Biochemist: The target is a bacterial nucleoside 2-deoxyribosyltransferase: MKLYFAGPLFTTPERDWNAEVTAALRAAGHEVFLPQEQEPGQDGAGIFATDVGGIDWADGLVAIVDGADPDAGTCWEVGYTFGLKKWIVLVRTDMRALAGLAGDYNPMLSEAATIRIDVPAASTVQVIAMILGGLARIEAGSA

The starting binder is a nanobody, numbered sequentially along its chain: DVQLQASGGGSVQAGGSLRLSCVASQNLSNFVDMGWYRQVPGSQRERVALIGIRYPSYAGSVEGRFTISRDNAKNSIYLQMNNLKPEDSAVYYCRALGTSTYWGQGTQVTVSS

Predicted starting complex, target first:
Amino acid sequence: MKLYFAGPLFTTPERDWNAEVTAALRAAGHEVFLPQEQEPGQDGAGIFATDVGGIDWADGLVAIVDGADPDAGTCWEVGYTFGLKKWIVLVRTDMRALAGLAGDYNPMLSEAATIRIDVPAASTVQVIAMILGGLARIEAGSA
Amino acid sequence: DVQLQASGGGSVQAGGSLRLSCVASQNLSNFVDMGWYRQVPGSQRERVALIGIRYPSYAGSVEGRFTISRDNAKNSIYLQMNNLKPEDSAVYYCRALGTSTYWGQGTQVTVSS
């Protein structure tokens, strides 16, 4: 399937992790629009047009919603994808959810999701496997 | 592989109009976006206009004067350039973003004062 990868890309660990997950999804045969590959050298209007074009091109969206407040750009992209009536795989790995230290799941995100992968402190390998499993369920029409 | 064929360049007087065309070898739905970049000798290519499925964007220097459009049936995009100025003189390149970035051959636009 064609997918848009939505998530924070502000730090080196975020960009490295996003690239690792994307590589695994591509190896499984998915086409992935990864914003951090396309944004360098563009101004704000160019970034916006290209990323909106990526969501319009995709069949659906995989969103990383880690953090005390999920990234605002990611939240906007979830809302836009929902308005297009496309599938959304929502992913939370934030270990603070285990201790009740993360805030409540934002219902504008959780209720927009086709599939919710809420796996506090899961390894990257486990997260990849769960995303691939979720995409397979969507392709089969069982989600 | 993707081929992009650009056309419609030429010479005009300041205040004149030109229309650029770019024909893709594939269905336009295969691309994230398409658009036009321009380059003067000794400078980098700069974005002029982009268009996705429905959302166009423009460089500030051309906004209000240039209009990008797409025709899916003809696998084509167009750039209508109105009220042309000498500073619009450049080689114009068609660009498509898909699995990688694809470029067409440049077409020269020359605006004389």

Structural biologist: All structures and outcomes here are model predictions, not experimental measurements.

Biochemist: Could Arg54Leu, in the binder's CDR2, give it a tighter hold?

Structural biologist: No, the predicted hold is looser. Arg54 forms a salt bridge with target Asp56 and a hydrogen bond to target Tyr80. Leucine can make neither, which may be why the mutant has no reliable pose. The starting design remains the baseline.

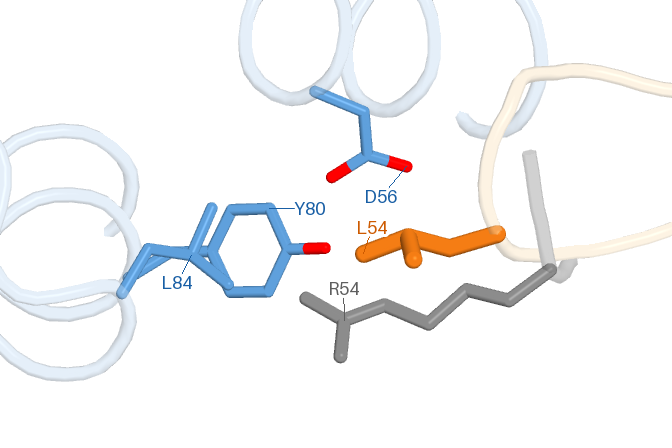
Arg54Leu near target Asp56, Tyr80 and Leu84, with the old side chain gray, the new one orange and target residues blue. Here and below, any dashes link polar atoms that lie close in one sampled model; a bond that most other predictions lack is treated as absent in the text.

Biochemist: What's the binding outcome of Val32Gln/Leu50Thr/Arg54Val?

Structural biologist: A predicted reduction, with no dependable pose. In CDR1, Val32 rests against target Phe33, Gly53, Gly54 and Trp57, a largely nonpolar patch that may suit glutamine poorly. Leu50 in CDR2 only grazes the target. Arg54 also goes, so the blame can't be divided.

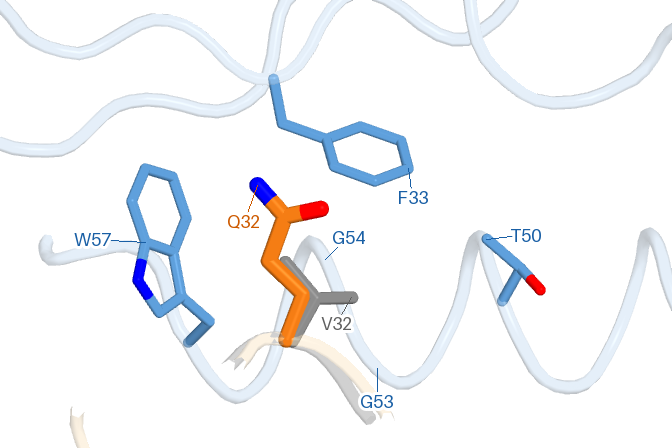
Val32Gln, laid onto the earlier design's pose, near target Phe33, Thr50, Gly53, Gly54 and Trp57.

Biochemist: Which direction does binding move with Ser29Val/Arg54Gly/Leu97Asn?

Structural biologist: Downward, in the prediction, and the pose is uncertain. Ser29 in CDR1 brushes target Trp57, while Leu97 in CDR3 leans on target Gln38. Removing the arginine side chain could be enough to explain the drop.

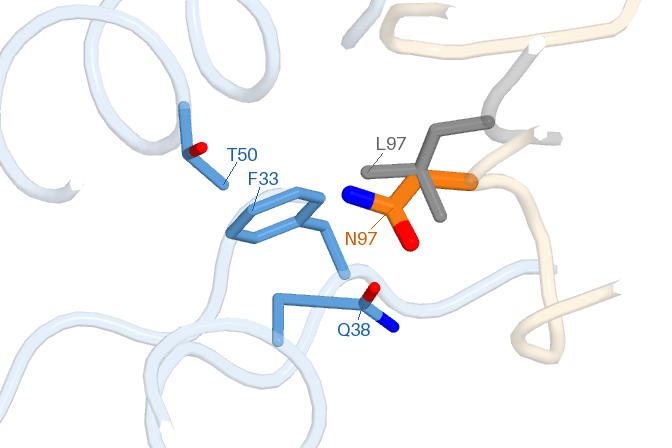
Leu97Asn near target Phe33, Gln38 and Thr50.

Biochemist: Would Asp33Tyr/Arg54Tyr/Ser57Met bind better or worse than the baseline?

Structural biologist: Worse, the model says, without settling on a pose. The mutant gives up both Arg54's charge and Asp33, the CDR1 residue hydrogen-bonded to target Thr50. Ser57, in CDR2, has little contact to lose.

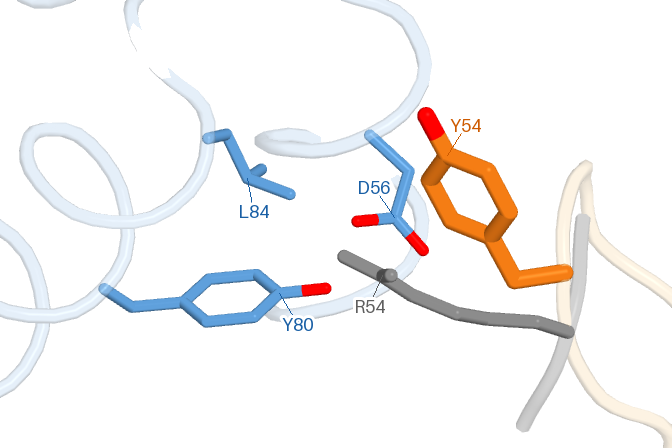
Arg54Tyr near target Asp56, Tyr80 and Leu84.

Biochemist: Is Ser57Val harmful or helpful?

Structural biologist: Helpful, by prediction. Serine only skims Ala45 and Ala49 on a target helix. Valine packs against Ala45, and binder Tyr55 gains contact with Ala49. A small hydrophobic side chain seems to suit these exposed methyl groups. This becomes the baseline.

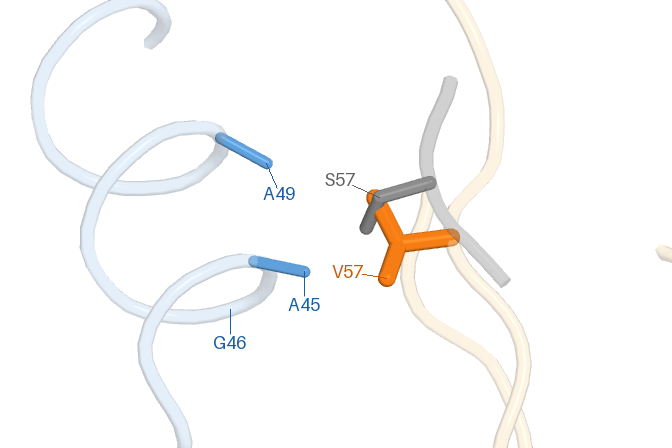
Ser57Val near target Ala45, Gly46 and Ala49.

Biochemist: Could Phe31Arg/Val32Trp/Arg54Met tighten the hold?

Structural biologist: No, the modelled hold is far looser, with no trustworthy pose. Phe31 in CDR1 only brushes target Trp57, and tryptophan may crowd Val32's patch. Methionine keeps much of arginine's length but cannot form the salt bridge to target Asp56.

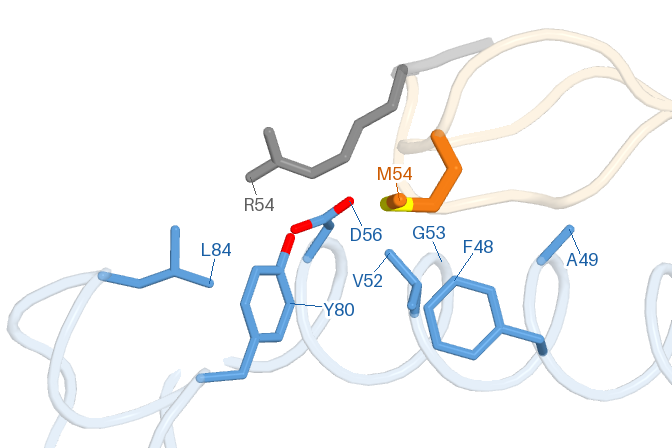
Arg54Met, laid onto the earlier design's pose, near target Phe48, Ala49, Val52, Gly53, Asp56, Tyr80 and Leu84.

Biochemist: What does Asn30Trp/Arg54Asn do to binding?

Structural biologist: It brings a large predicted reduction, and the mutant can't be placed confidently. Asn30 in CDR1 lightly touches target Trp57. Asparagine at 54 is polar but short and neutral, probably a poor stand-in for arginine, though the new tryptophan may contribute.

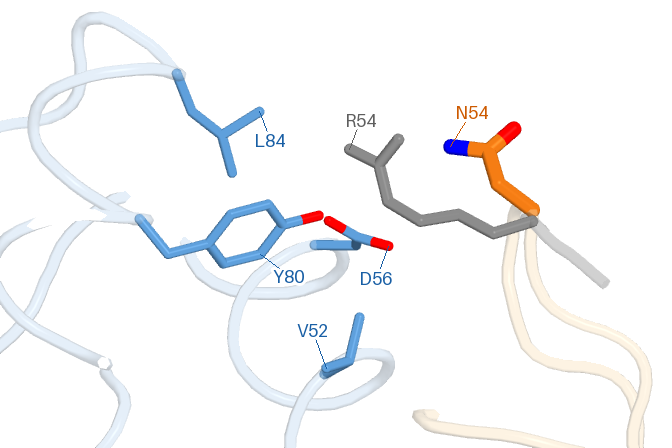
Arg54Asn near target Val52, Asp56, Tyr80 and Leu84.

Biochemist: Which way does binding move with Ile53Phe?

Structural biologist: Upward, as computed. In CDR2, isoleucine lies against target Asp56. Phenylalanine keeps that contact and also reaches target Trp57, so its broad ring plausibly buries more surface. The baseline takes on Phe53.

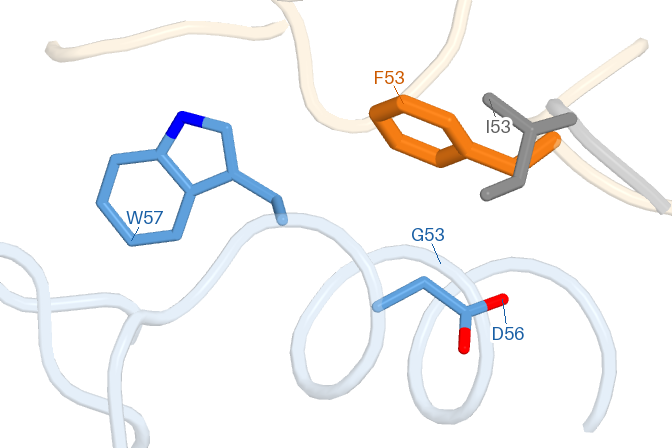
Ile53Phe near target Gly53, Asp56 and Trp57.

Biochemist: Would Thr99Asp bind better or worse than that?

Structural biologist: It is expected to bind worse. Thr99 in CDR3 sits against target Glu31. Aspartate puts a negative charge close to that glutamate, suggesting repulsion, and the baseline keeps threonine.

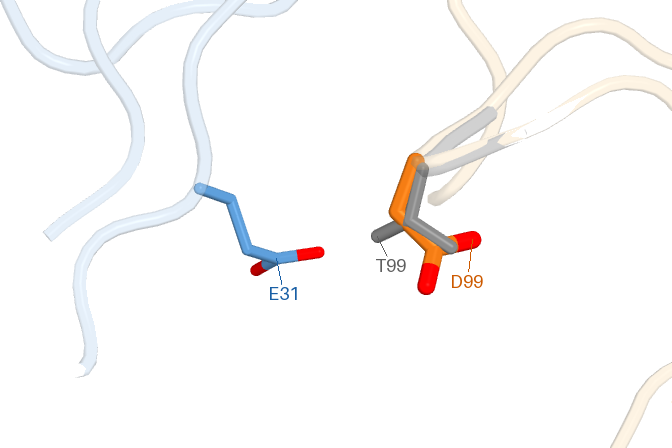
Thr99Asp near target Glu31.

Biochemist: Does Val32Tyr/Asp33Val harm or help?

Structural biologist: It helps, according to the model. Tyrosine covers target Phe33, Gly54 and Trp57, plausibly a good match between aromatic rings. Val33 gives up the hydrogen bond to target Thr50 and only grazes it. Binder Asn30 also loses a backbone hydrogen bond to Trp57, and Thr99 its packing on target Glu31. Neither replacement can take sole credit, and both join the baseline.

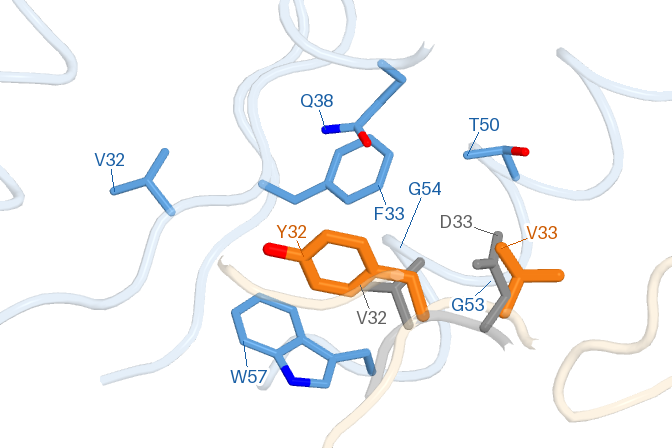
Val32Tyr/Asp33Val near target Val32, Phe33, Gln38, Thr50, Gly53, Gly54 and Trp57.

Biochemist: Could Val57Ser/Thr99Asp strengthen the grip?

Structural biologist: No, the predicted grip is weaker. Serine retains only slight contact with target Ala45, and Asp99 finds no steady partner. Binder Leu50 gains target Ala49, but Tyr55 loses packing on target Phe48 and Ala49, and Arg54 on target Tyr80. That fits valine's earlier benefit, though either replacement could be responsible.

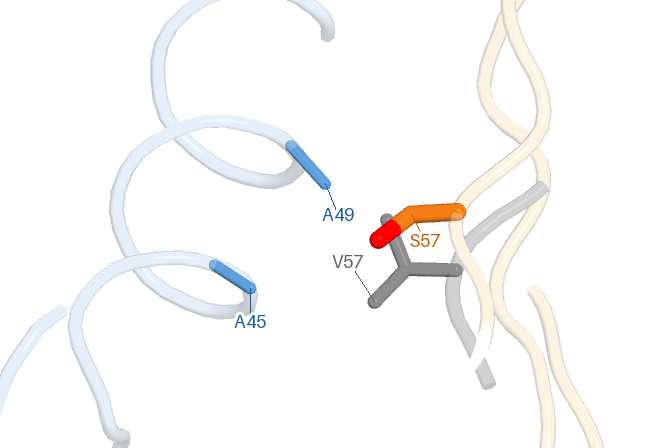
Val57Ser near target Ala45 and Ala49.

Biochemist: What's the outcome of Thr99Asp alone on this baseline?

Structural biologist: A computed reduction. Threonine now only brushes target Glu31, and aspartate makes no lasting contact. Packing on target Ala49 passes from binder Tyr55 to Val57. These small shifts don't clearly explain the loss.

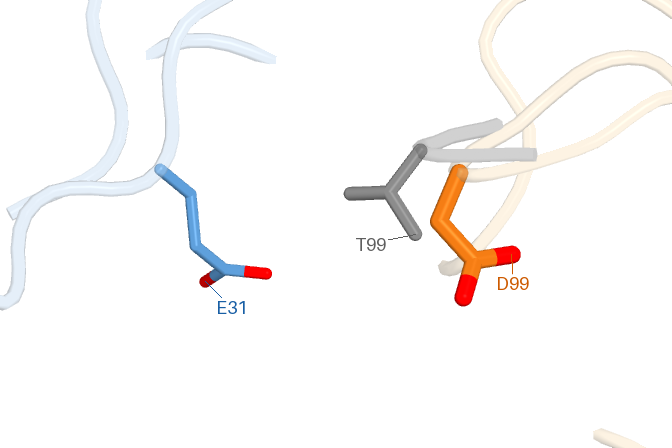
Thr99Asp beside target Glu31.

Biochemist: Where does binding go with Tyr32Val/Phe53Thr?

Structural biologist: Down, in the model. Valine still covers tyrosine's patch, but Thr53 trades packing on target Asp56 and Trp57 for a hydrogen bond to Asp56. Binder Arg54 and Tyr55 lose packing too, while Thr99 regains target Glu31. The new bond apparently can't make up for two missing rings, so the baseline stands.

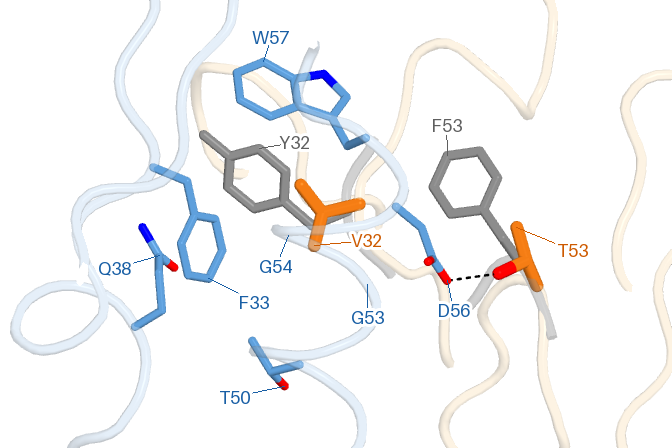
Tyr32Val/Phe53Thr near target Phe33, Gln38, Thr50, Gly53, Gly54, Asp56 and Trp57.

Biochemist: Would Ser29Thr/Asn30Arg/Gly98His do better or worse than the baseline?

Structural biologist: Worse, by prediction. Thr29 brushes target Trp57 as serine does, Arg30 makes a backbone hydrogen bond to it, and His98 in CDR3 packs against it where glycine has no steady contact. Meanwhile binder Arg54 loses packing on target Tyr80, and Val57 takes over target Ala49 from Tyr55. The contacts give no clear reason for the drop.

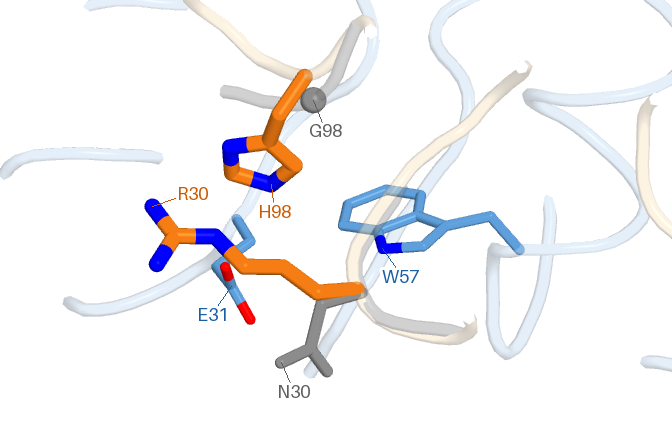
Gly98His and Asn30Arg near target Glu31 and Trp57.

Biochemist: Is Tyr32Thr/Leu50Thr/Val57Met helpful or harmful?

Structural biologist: Very harmful, the model suggests, and no reliable pose emerges although Arg54 remains. Threonine may be too small and polar for Tyr32's patch, and methionine too long beside target Ala45. Leu50's light contacts could matter too, since no replacement is isolated.

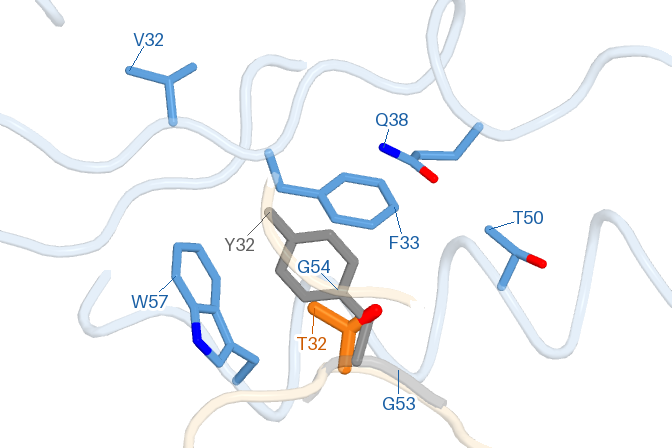
Tyr32Thr near target Val32, Phe33, Gln38, Thr50, Gly53, Gly54 and Trp57.

Biochemist: Could Asn30Arg/Leu97His/Thr99Asp give a tighter hold?

Structural biologist: Yes, the predicted hold is tighter. Leu97 by now only grazes target Gln38 and Thr50, whereas histidine hydrogen-bonds to Gln38. Arg30 just brushes target Trp57, and Asp99 has no steady partner. Binder Val33 gains packing on target Thr50, and Leu50 and Val57 on target Ala49, while Arg54 and Tyr55 lose some. His97 is a plausible contributor, especially as Thr99Asp alone fares worse, but it isn't isolated. All three enter the baseline.

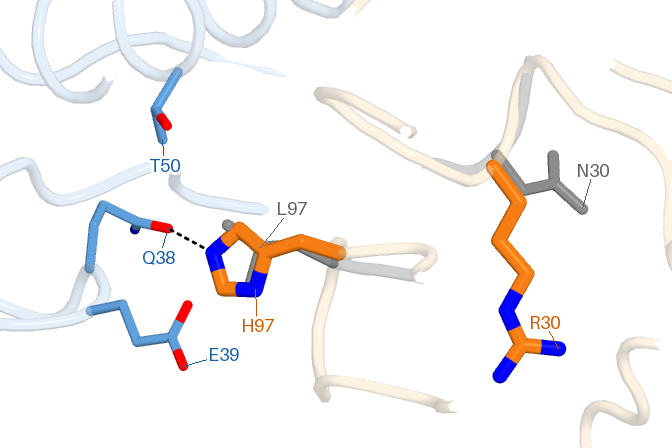
Leu97His and Asn30Arg, with target Gln38, Glu39 and Thr50.

Biochemist: What's the binding outcome of Tyr32Leu?

Structural biologist: A large predicted reduction, so tyrosine stays. Leucine keeps contact with target Phe33, Gly53 and Trp57 but loses Gly54, which both tyrosine and valine reach. Shape may matter beyond hydrophobicity, though that one contact hardly explains so large a drop.

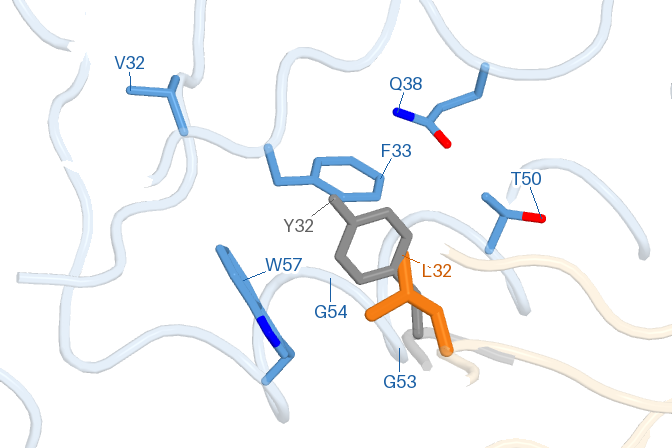
Tyr32Leu near target Val32, Phe33, Gln38, Thr50, Gly53, Gly54 and Trp57.

Biochemist: Which design is best overall?

Structural biologist: The one carrying Asn30Arg/Val32Tyr/Asp33Val/Ile53Phe/Ser57Val/Leu97His/Thr99Asp. It is predicted to bind far better than the start, with a confidently modelled interface.

Its sequence is: DVQLQASGGGSVQAGGSLRLSCVASQNLSRFYVMGWYRQVPGSQRERVALIGFRYPVYAGSVEGRFTISRDNAKNSIYLQMNNLKPEDSAVYYCRAHGDSTYWGQGTQVTVSS

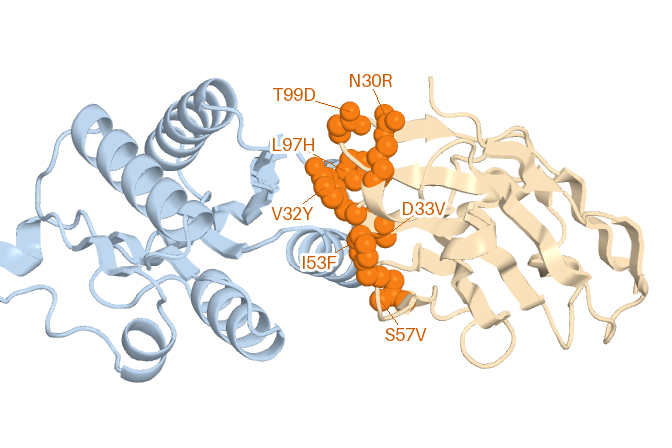
The whole final complex, with the target pale blue, the binder pale orange and side chains that differ from the start as orange spheres.

Biochemist: What does this target want from a binder?

Structural biologist: The predictions favor aromatic rings around target Trp57: binder Tyr32, which also covers target Phe33, Gly53 and Gly54, and Phe53, which also meets target Asp56. They favor compact hydrophobic side chains along the target helix, with binder Val33 on Thr50, and Leu50 and Val57 on Ala49. Polar contacts complete the interface: binder His97 hydrogen-bonds to target Gln38, framework Arg47 pairs with target Asp43, and CDR3 Arg95 with target Glu39, though those two arginines are never varied.

They also favor keeping binder Arg54 beside target Asp56. Every mutant replacing it loses a reliable pose, although in the final model it packs there without its original salt bridge. They count against leucine at binder position 32, serine at 57, and trading both aromatic rings for smaller side chains. Aspartate at 99, near target Glu31, is unfavorable on its own, even though the best design carries it.